# Side-chain preferences of a nanobody against a Clostridium DUF4879 protein

The target is a DUF4879 domain-containing protein from Clostridium, and the sequence here may represent a single domain. The site consists mainly of strands, which carry target Y37, E39, G41, Q70, N111 and D141 to I144, together with loop residues between target E49 and N57.

Target sequence: MKNLAKVFSALALALGMFFITPTTQAQAVITAPALSYFEIGGMSEQPDEGYQMFQDNKVETDGTIYVKVQQMGYGNTSIKVNGASRNFQETNREAITEISPKQGRIVVGWNITYKIDNLPKGINNIEFMCIGTSSSRVMRDTAIILKL

Starting nanobody (VHH) sequence: QVQLVESGGGLVQTGGSLRLSCAASGRTFTTYSFGWFRQAPGKEREFVSSIGRINGFTFYANSVKGRFTISRDNAKNTVYLQMNSLKAEDTAVYYCAARERPGGLPYEPEYYEYWGQGTQVTVSS

Folding the sequences together gives this model.
């Protein structure tokens, strides 16, 4: 039971183990940085823009938007629009690195672009949720977009 | 809890360059995202540029992209706006603003908690 390998997010493990072929590897050992920051920075109707395109949060096209976020630490993202889960595509990810005295250059975060298709007409309350892979930390950020 | 003081404004000819500075004092600089806004006489305050808490997370109004560059120097607790290829339409009072809490979008002035007093930029022909 006690393979407290920290690959995962395994603290959850302590409480309810179970039932697996023993993994025999000692976990080698670059501990991924914990989730510490998640923020929506901007939105655009065009995939190649690192710039704010929206004045007043209005979208006139076919309901496709590109949302740029910054995330420090490791986590898995989900998106809701008006409270309902929404499919999305990650279209770009630029690593943010630091030099660790013990580990050399490590990835500590990313600037990420997400594409969301088919926003319905009207008000769209978009919620990002990021759940840390090495912790129970949950971070959220939201924005409101009016699709014309 | 943070005070912002802009400097570097002045009179400049069309096509010229100017660098604005926003010195922040008070609480830890690195917990803030920053924006530059501007207001011309008779107009509403408009978004110019923003920078997140972490380097490289920058956004620009379409009217200034390619000409203006925002940056931050965490060692000096200062945000900069490098303004190149200035036009008469860039004449305005420029304000630095800071926000600590997440949420909202960088062009929305109501999400910024702290504001500087502004510095005048005048672009003449």
């Amino acid at each position: 039971m006690k393979n407290l390998a920290k690959v995962f997010s395994a603290l959850a493990l302590a409480l309810g183990m179970f039932f697996i072929t023993p993994t025999t590897q000692a976990q080698a050992v670059i501990t991924a940085p914990a989730l510490s920051y998640f923020e929506i920075g901007g939105m655009s109707e065009q995939p190649d823009e690192g710039y704010q395109m929206f004045q007043d949060n209005k979208v006139e096209t076919d309901g496709t938007i590109y949302v740029k976020v910054q995330q420090m630490g490791y986590g898995n993202t989900s998106i809701k629009v008006n409270g309902a889960s929404r499919n999305f595509q990650e279209t770009n990810r630029e690593a943010i690195t630091e030099i660790s005295p013990k580990q050399g250059r490590i990835v500590v975060g990313w600037n990420i672009t997400y594409k969301i298709d088919n926003l319905p007409k009207g008000i769209n309350n978009i919620e990002f949720m990021c759940i840390g892979t090495s912790s129970s930390r949950v971070m959220r950020d939201t924005a409101i977009i009016l699709k014309l | 809890q943070v005070q912002l003081v802009e400097s570097g404004g002045g009179l400049v000819q069309t096509g010229g360059s100017l660098r604005l500075s926003c010195a922040a004092s008070g609480r830890t600089f690195t917990t803030y995202s920053f924006g530059w806004f501007r207001q011309a006489p008779g107009k509403e305050r408009e978004f110019v540029s923003s920078i997140g808490r972490i380097n490289g997370f920058t956004f620009y109004a379409n009217s200034v992209k390619g000409r203006f560059t925002i940056s931050r120097d965490n060692a000096k607790n200062t945000v900069y706006l490098q303004m190149n290829s200035l036009k008469a339409e860039d004449t305005a009072v420029y304000y630095c603003a800071a926000r600590e809490r997440p949420g909202g979008l960088p062009y929305e002035p109501e999400y910024y908690e702290y504001w500087g007093q502004g510095t005048q930029v005048t672009v003449s022909s």

All structures and effects on binding are computed predictions, not measurements. Numbering is sequential along each chain and follows no antibody scheme. Target residues are labelled as such, and all others belong to the nanobody. Each variant is made from and compared with the parent sequence, the best design up to that point.

## CDR2 and its neighbours on the strand face

The first variant combines S to D at position 33, F to L at position 59 and Y to F at position 107. In the parent, S33 grazes target E39, F59 rests against target G41, G42, Y51 and K68, and Y107 hydrogen-bonds to target N57. When these mutations are introduced, the predicted complex is far weaker. No reliable pose emerges, although repulsion between D33 and target E39 is one possible cause.

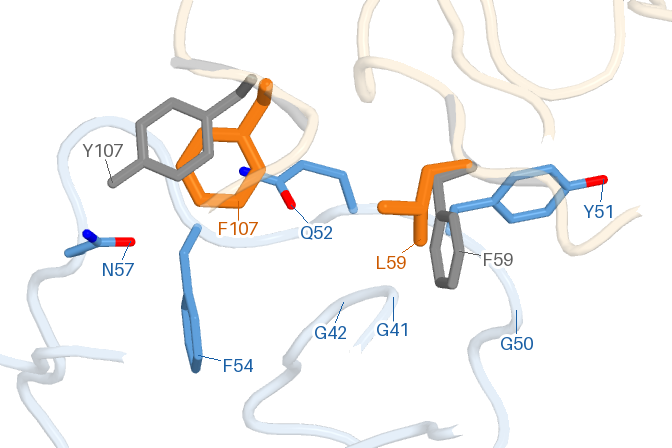
Y to F at position 107 and F to L at position 59 are overlaid on the parent pose near target G41, Y51 and N57, with old side chains gray, new ones orange and target residues blue. These views use one predicted model apiece and draw its polar contacts as dashes; the text follows the consensus of the predictions, so the two can differ.

The next variant has S to P at position 33, F to V at position 57 and F to L at position 59. F57 lies across target I40, G41, K68, V69, Q70 and N111. With the parent sequence as the baseline, these mutations sharply lower predicted affinity. The nanobody cannot be placed confidently, perhaps because smaller aliphatic side chains cover the flat surface around target G41 poorly.

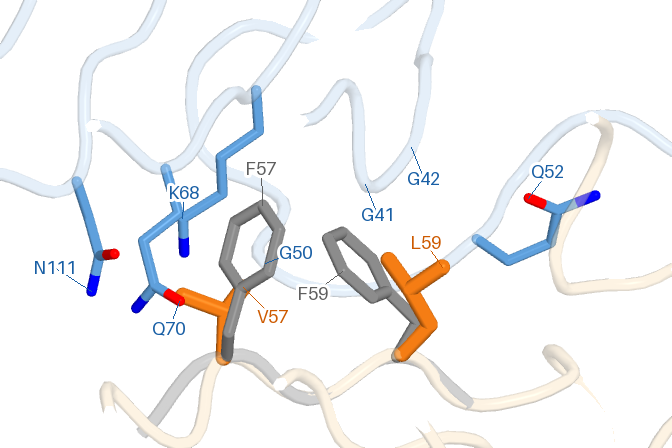
F to V at position 57 and F to L at position 59 are overlaid on the parent pose near target G41, K68 and Q70.

S to A at position 33 and F to P at position 57 are joined by L to R at position 105, where the leucine contacts target A143. Predicted binding goes down steeply. There is no dependable pose, but proline removes the aromatic ring and may also distort the CDR2 backbone.

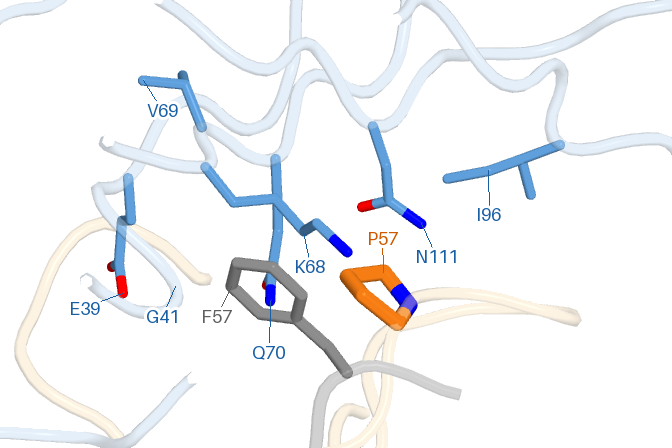
F to P at position 57 is shown with target G41, Q70 and N111.

I to T at position 54 is paired with F to H at position 57. I54 sits against target Y37, Q70 and M72, beside the patch under F57. As a result of these mutations, much predicted affinity is lost. The binding geometry is unresolved; both replacements are more polar and plausibly weaken hydrophobic packing.

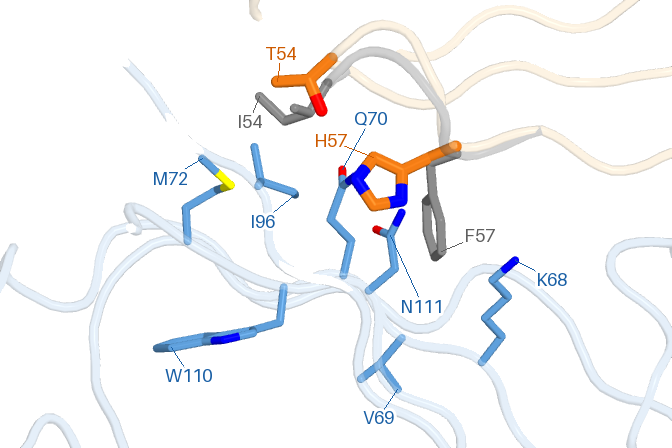
I to T at position 54 and F to H at position 57 are overlaid on the parent pose near target Q70, M72 and N111.

Another variant carries I to Y at position 54 and N to A at position 55, where the asparagine only brushes target Q70. Set against the parent sequence, its predicted binding is far superior, and both mutations are carried forward. Y54 keeps the isoleucine's partners and adds a backbone hydrogen bond to target Q70. The A55 backbone bonds to target Q70 and N111, and that of G56 to target N111. Together the mutations appear to seat the CDR2 main chain against these amide-bearing residues.

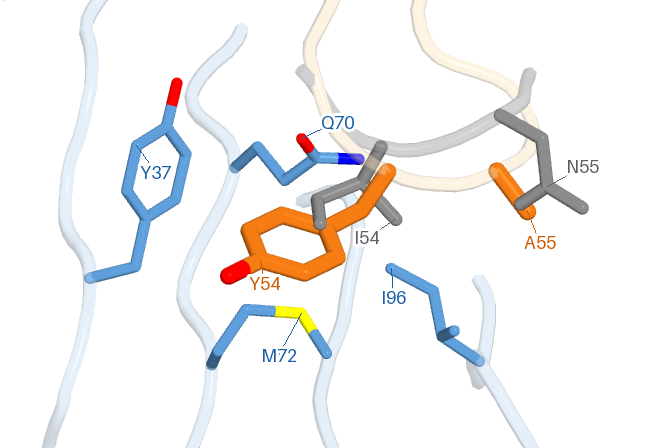
I to Y at position 54 and N to A at position 55 are shown with target Y37, Q70 and M72.

## CDR3 and CDR2 across the strands and target loop

In CDR3, P to G at position 102 accompanies Y to S at position 107 and Y to R at position 111. P102 contacts target E39, Y107 bonds to target N57, and Y111 has no stable partner. Next to the parent sequence, this variant is predicted to bind better, and it becomes the parent. G102 grazes target D141, S107 meets target M53, and R111 makes no steady contact in this model. Elsewhere, Y60 gains a main-chain hydrogen bond with target M53, N62 reaches target Q52, and L105 reaches target N57. The smaller side chain at position 107 may let the target loop approach more closely.

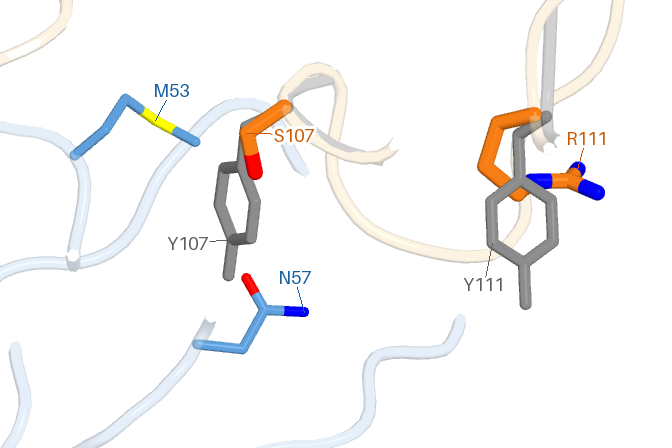
Y to S at position 107 and Y to R at position 111 are shown with target M53 and N57, with the old binder overlaid on the new pose.

F to Y at position 59 is combined with G to F at position 102. F59 now touches target G41, G42, Y51, M53 and K68, while G102 lies near target D141. With these mutations introduced, the modelled complex is far weaker. No trustworthy pose results, and either the added hydroxyl or the new ring could be hard to accommodate.

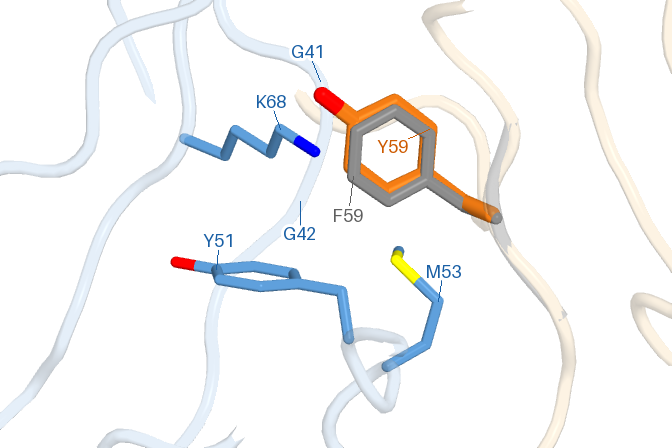
F to Y at position 59 is overlaid on the parent pose near target G41, Y51 and K68.

R to S at position 53 and Y to K at position 54 alter residues that both lean on target Y37; here Y54 also touches target F18, Q70 and M72. Relative to the parent sequence, the pair greatly lowers computed affinity. Placement is uncertain, but serine and a charged lysine probably cover this largely nonpolar patch poorly.

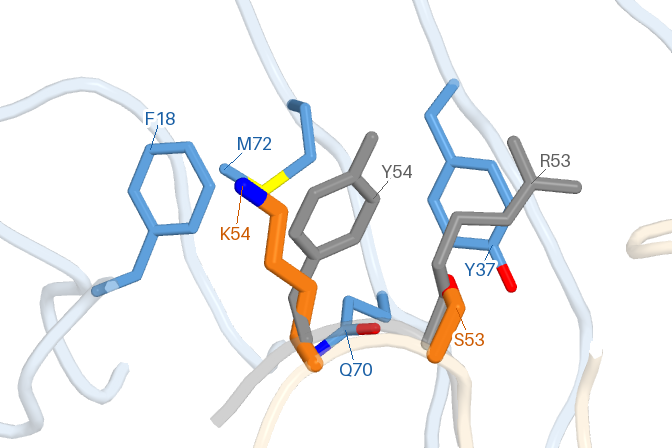
R to S at position 53 and Y to K at position 54 are overlaid on the parent pose near target F18, Y37 and M72.

S to N at position 33 comes with G to V at position 104. S33 lightly touches target Y37 and E39, and G104 forms a main-chain hydrogen bond with target T142. Predicted binding goes down. N33 remains peripheral, while V104 rests on target T142 and A143 without that bond. Also lost are the R99 salt bridge to target E39, the Y60 bond to target M53 and the L105 contact with target A143, although the G102 backbone gains a bond to target E39. The branched valine may push CDR3 out of register with the strand.

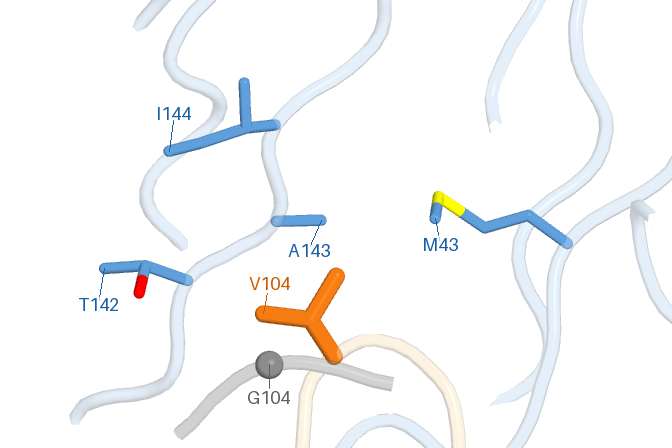
G to V at position 104 is shown with target T142, A143 and I144.

G to S at position 103 is paired with P to A at position 106. The G103 backbone bonds to target D141, and P106 sits on target G41. As a result of the pair, predicted affinity is gained, and both mutations are kept. S103 only skims target D141 and T142, whereas A106 stays on target G41 and adds a main-chain hydrogen bond to it. Packing increases for F57 against target E39 and N111, and for R99 against target E39, though F59 leaves target Y51 and Y60 loses its bond to target M53. A likely explanation is that alanine supplies the backbone NH that proline lacks.

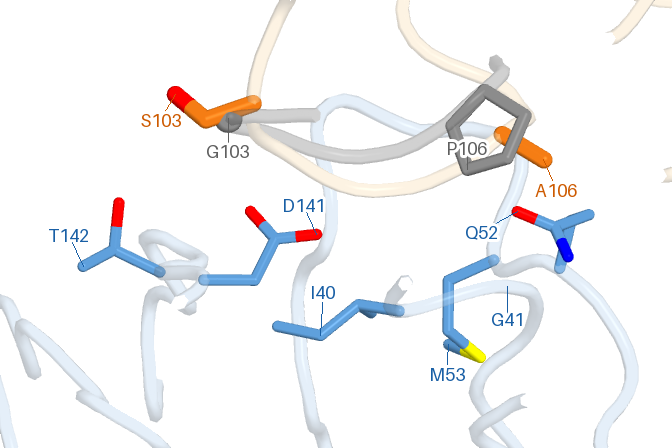
G to S at position 103 and P to A at position 106 are shown with target G41, D141 and T142.

## The surface around target Q70 and G41

Y to K at position 54 and F to G at position 57 replace the rings that flank target Q70. Compared with the parent sequence, this variant's predicted binding is far inferior. It has no reliable pose, consistent with the removal of much of the CDR2 packing surface.

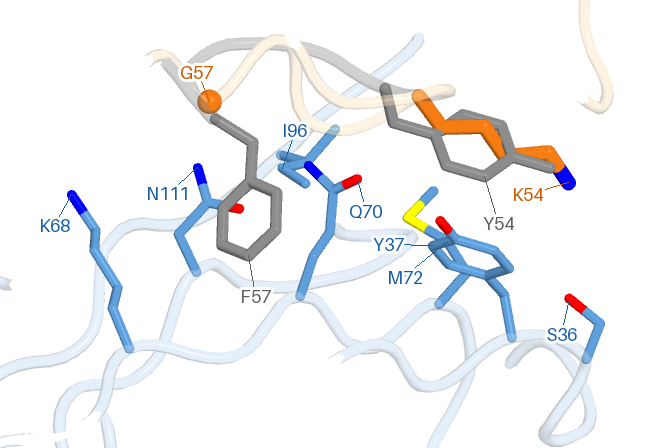
Y to K at position 54 and F to G at position 57 are overlaid on the parent pose near target Y37, Q70 and N111.

Y to F at position 54 accompanies A to P at position 106. Y54 covers target Y37, Q70 and M72, and A106 bonds to target G41. Next to the parent sequence, the variant is expected to bind worse. F54 preserves the tyrosine's contacts, but P106 loses the main-chain bond. Packing is also lost between F57 and target N111, R99 and target E39, and L105 and target N57. This points toward the proline, although the missing hydroxyl may contribute.

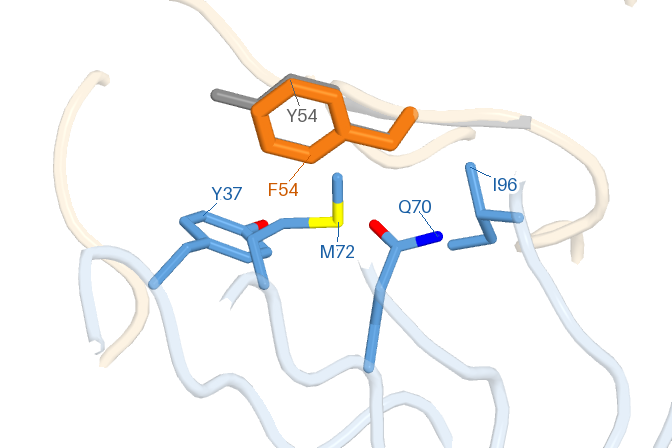
Y to F at position 54 is shown with target Y37, Q70 and M72.

G to P at position 56 is combined with F to H at position 57. The G56 backbone bonds to target N111, and F57 spans the strands from target E39 to N111. When both are introduced, the predicted complex is much weaker. No pose is secure; proline may disrupt the turn, and histidine offers a smaller, more polar ring.

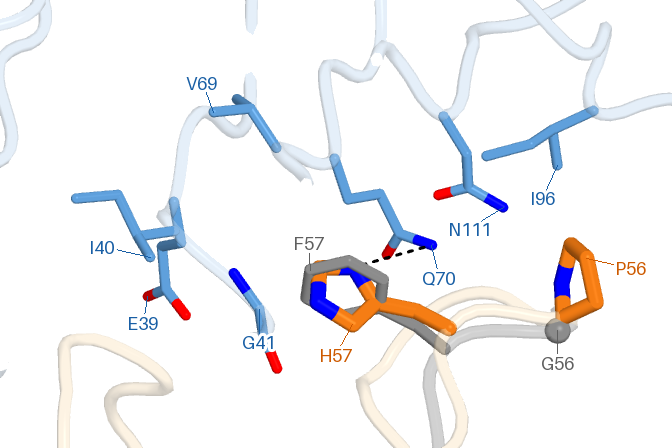
G to P at position 56 and F to H at position 57 are shown with target G41, Q70 and N111.

Y to G at position 54 comes with F to R at position 59, where the phenylalanine covers target G41, G42 and K68. Against the parent baseline, these mutations strongly lower predicted affinity. The model settles on no clear arrangement. Glycine would leave target Y37 and M72 uncovered, and arginine could be repelled by target K68.

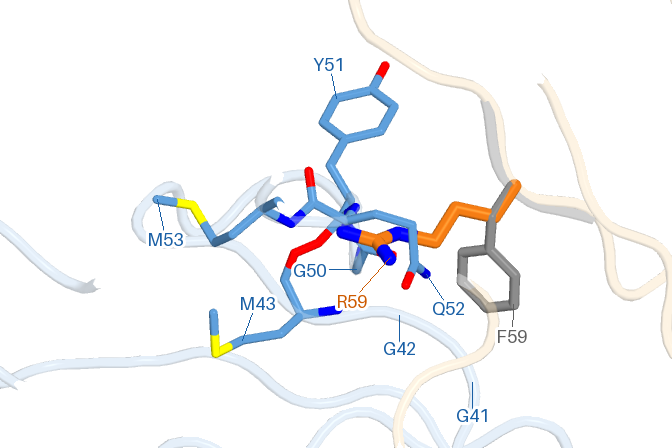
F to R at position 59 is overlaid on the parent pose near target G41, G42 and Y51.

Y to W at position 54, A to I at position 55 and F to Y at position 57 all change residues that engage target Q70. Computed binding falls steeply. No dependable contacts can be assigned, but each side chain grows, which suggests crowding of a closely fitted loop.

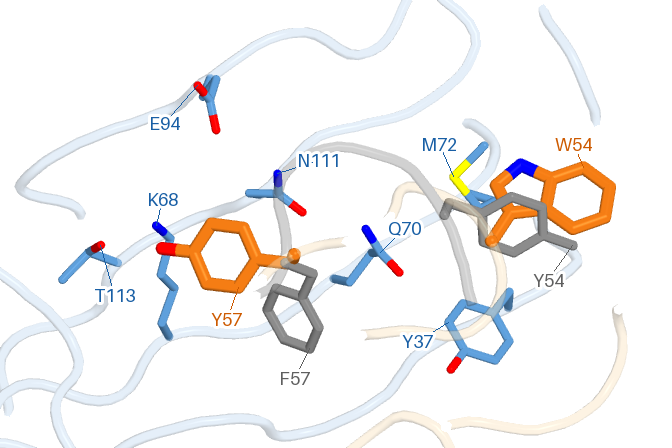
Y to W at position 54 and F to Y at position 57 are overlaid on the parent pose near target Y37, K68 and Q70.

## The base of CDR2 and the patch at target A143

G to D at position 52 is paired with L to F at position 105. G52 lies just within reach of target Q70, and L105 nestles among target M43, N57 and A143. As a result of these mutations, a large share of predicted affinity is lost. Without a reliable pose the cause is unclear; a buried charge and an oversized ring are both possible.

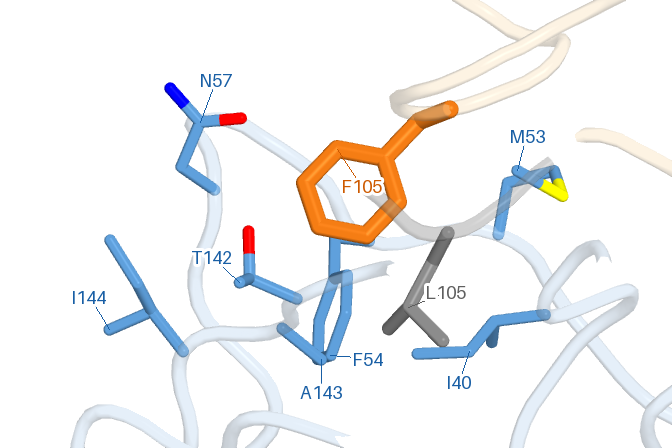
L to F at position 105 is shown with target M53, N57 and A143.

## The whole interface

The best design is predicted to bind far better than the starting nanobody and has a confidently modelled interface. Its new residues are Y54, A55, G102, S103, A106, S107 and R111.

Final sequence: QVQLVESGGGLVQTGGSLRLSCAASGRTFTTYSFGWFRQAPGKEREFVSSIGRYAGFTFYANSVKGRFTISRDNAKNTVYLQMNSLKAEDTAVYYCAARERGSGLASEPERYEYWGQGTQVTVSS

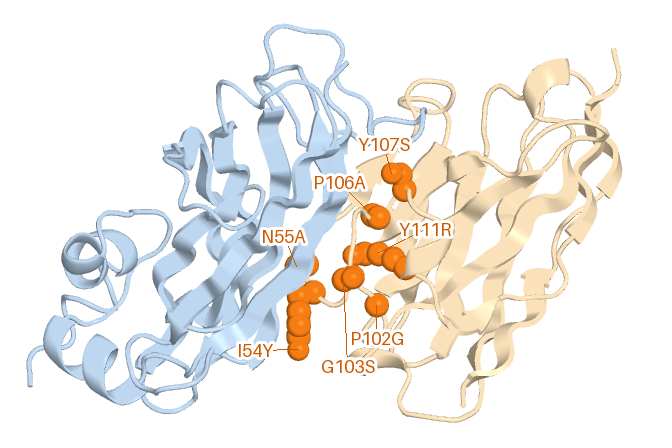
The final complex is shown with the target pale blue, the binder pale orange and side chains that differ from the start as orange spheres.

Because every variant changes several residues, preferences at single positions remain inferences. In CDR2, the predictions favor aromatic cover of the strand face: tyrosine at position 54 over target Y37, Q70 and M72, and phenylalanines at positions 57 and 59 around target G41 and K68. Small residues at positions 55 and 56 suit backbone bonding to target Q70 and N111.

In CDR3, they favor main-chain pairing, with G104 bonded to target T142 and A106 to target G41, and a leucine between them against target M43, N57 and A143. Positive side chains suit the nearby acids. In the final model, R99 forms salt bridges with target E39 and D141, and R111 also pairs with target E39. Hydrogen bonds from S33 to target E39 and from E108 to target N57 add polar support.

The predictions disfavor variants that replace F57, F59 or L105, put a small, charged or very large side chain at position 54, add bulk at positions 102 or 104, or place proline at positions 56 or 106, where the backbone hydrogen-bonds to the target.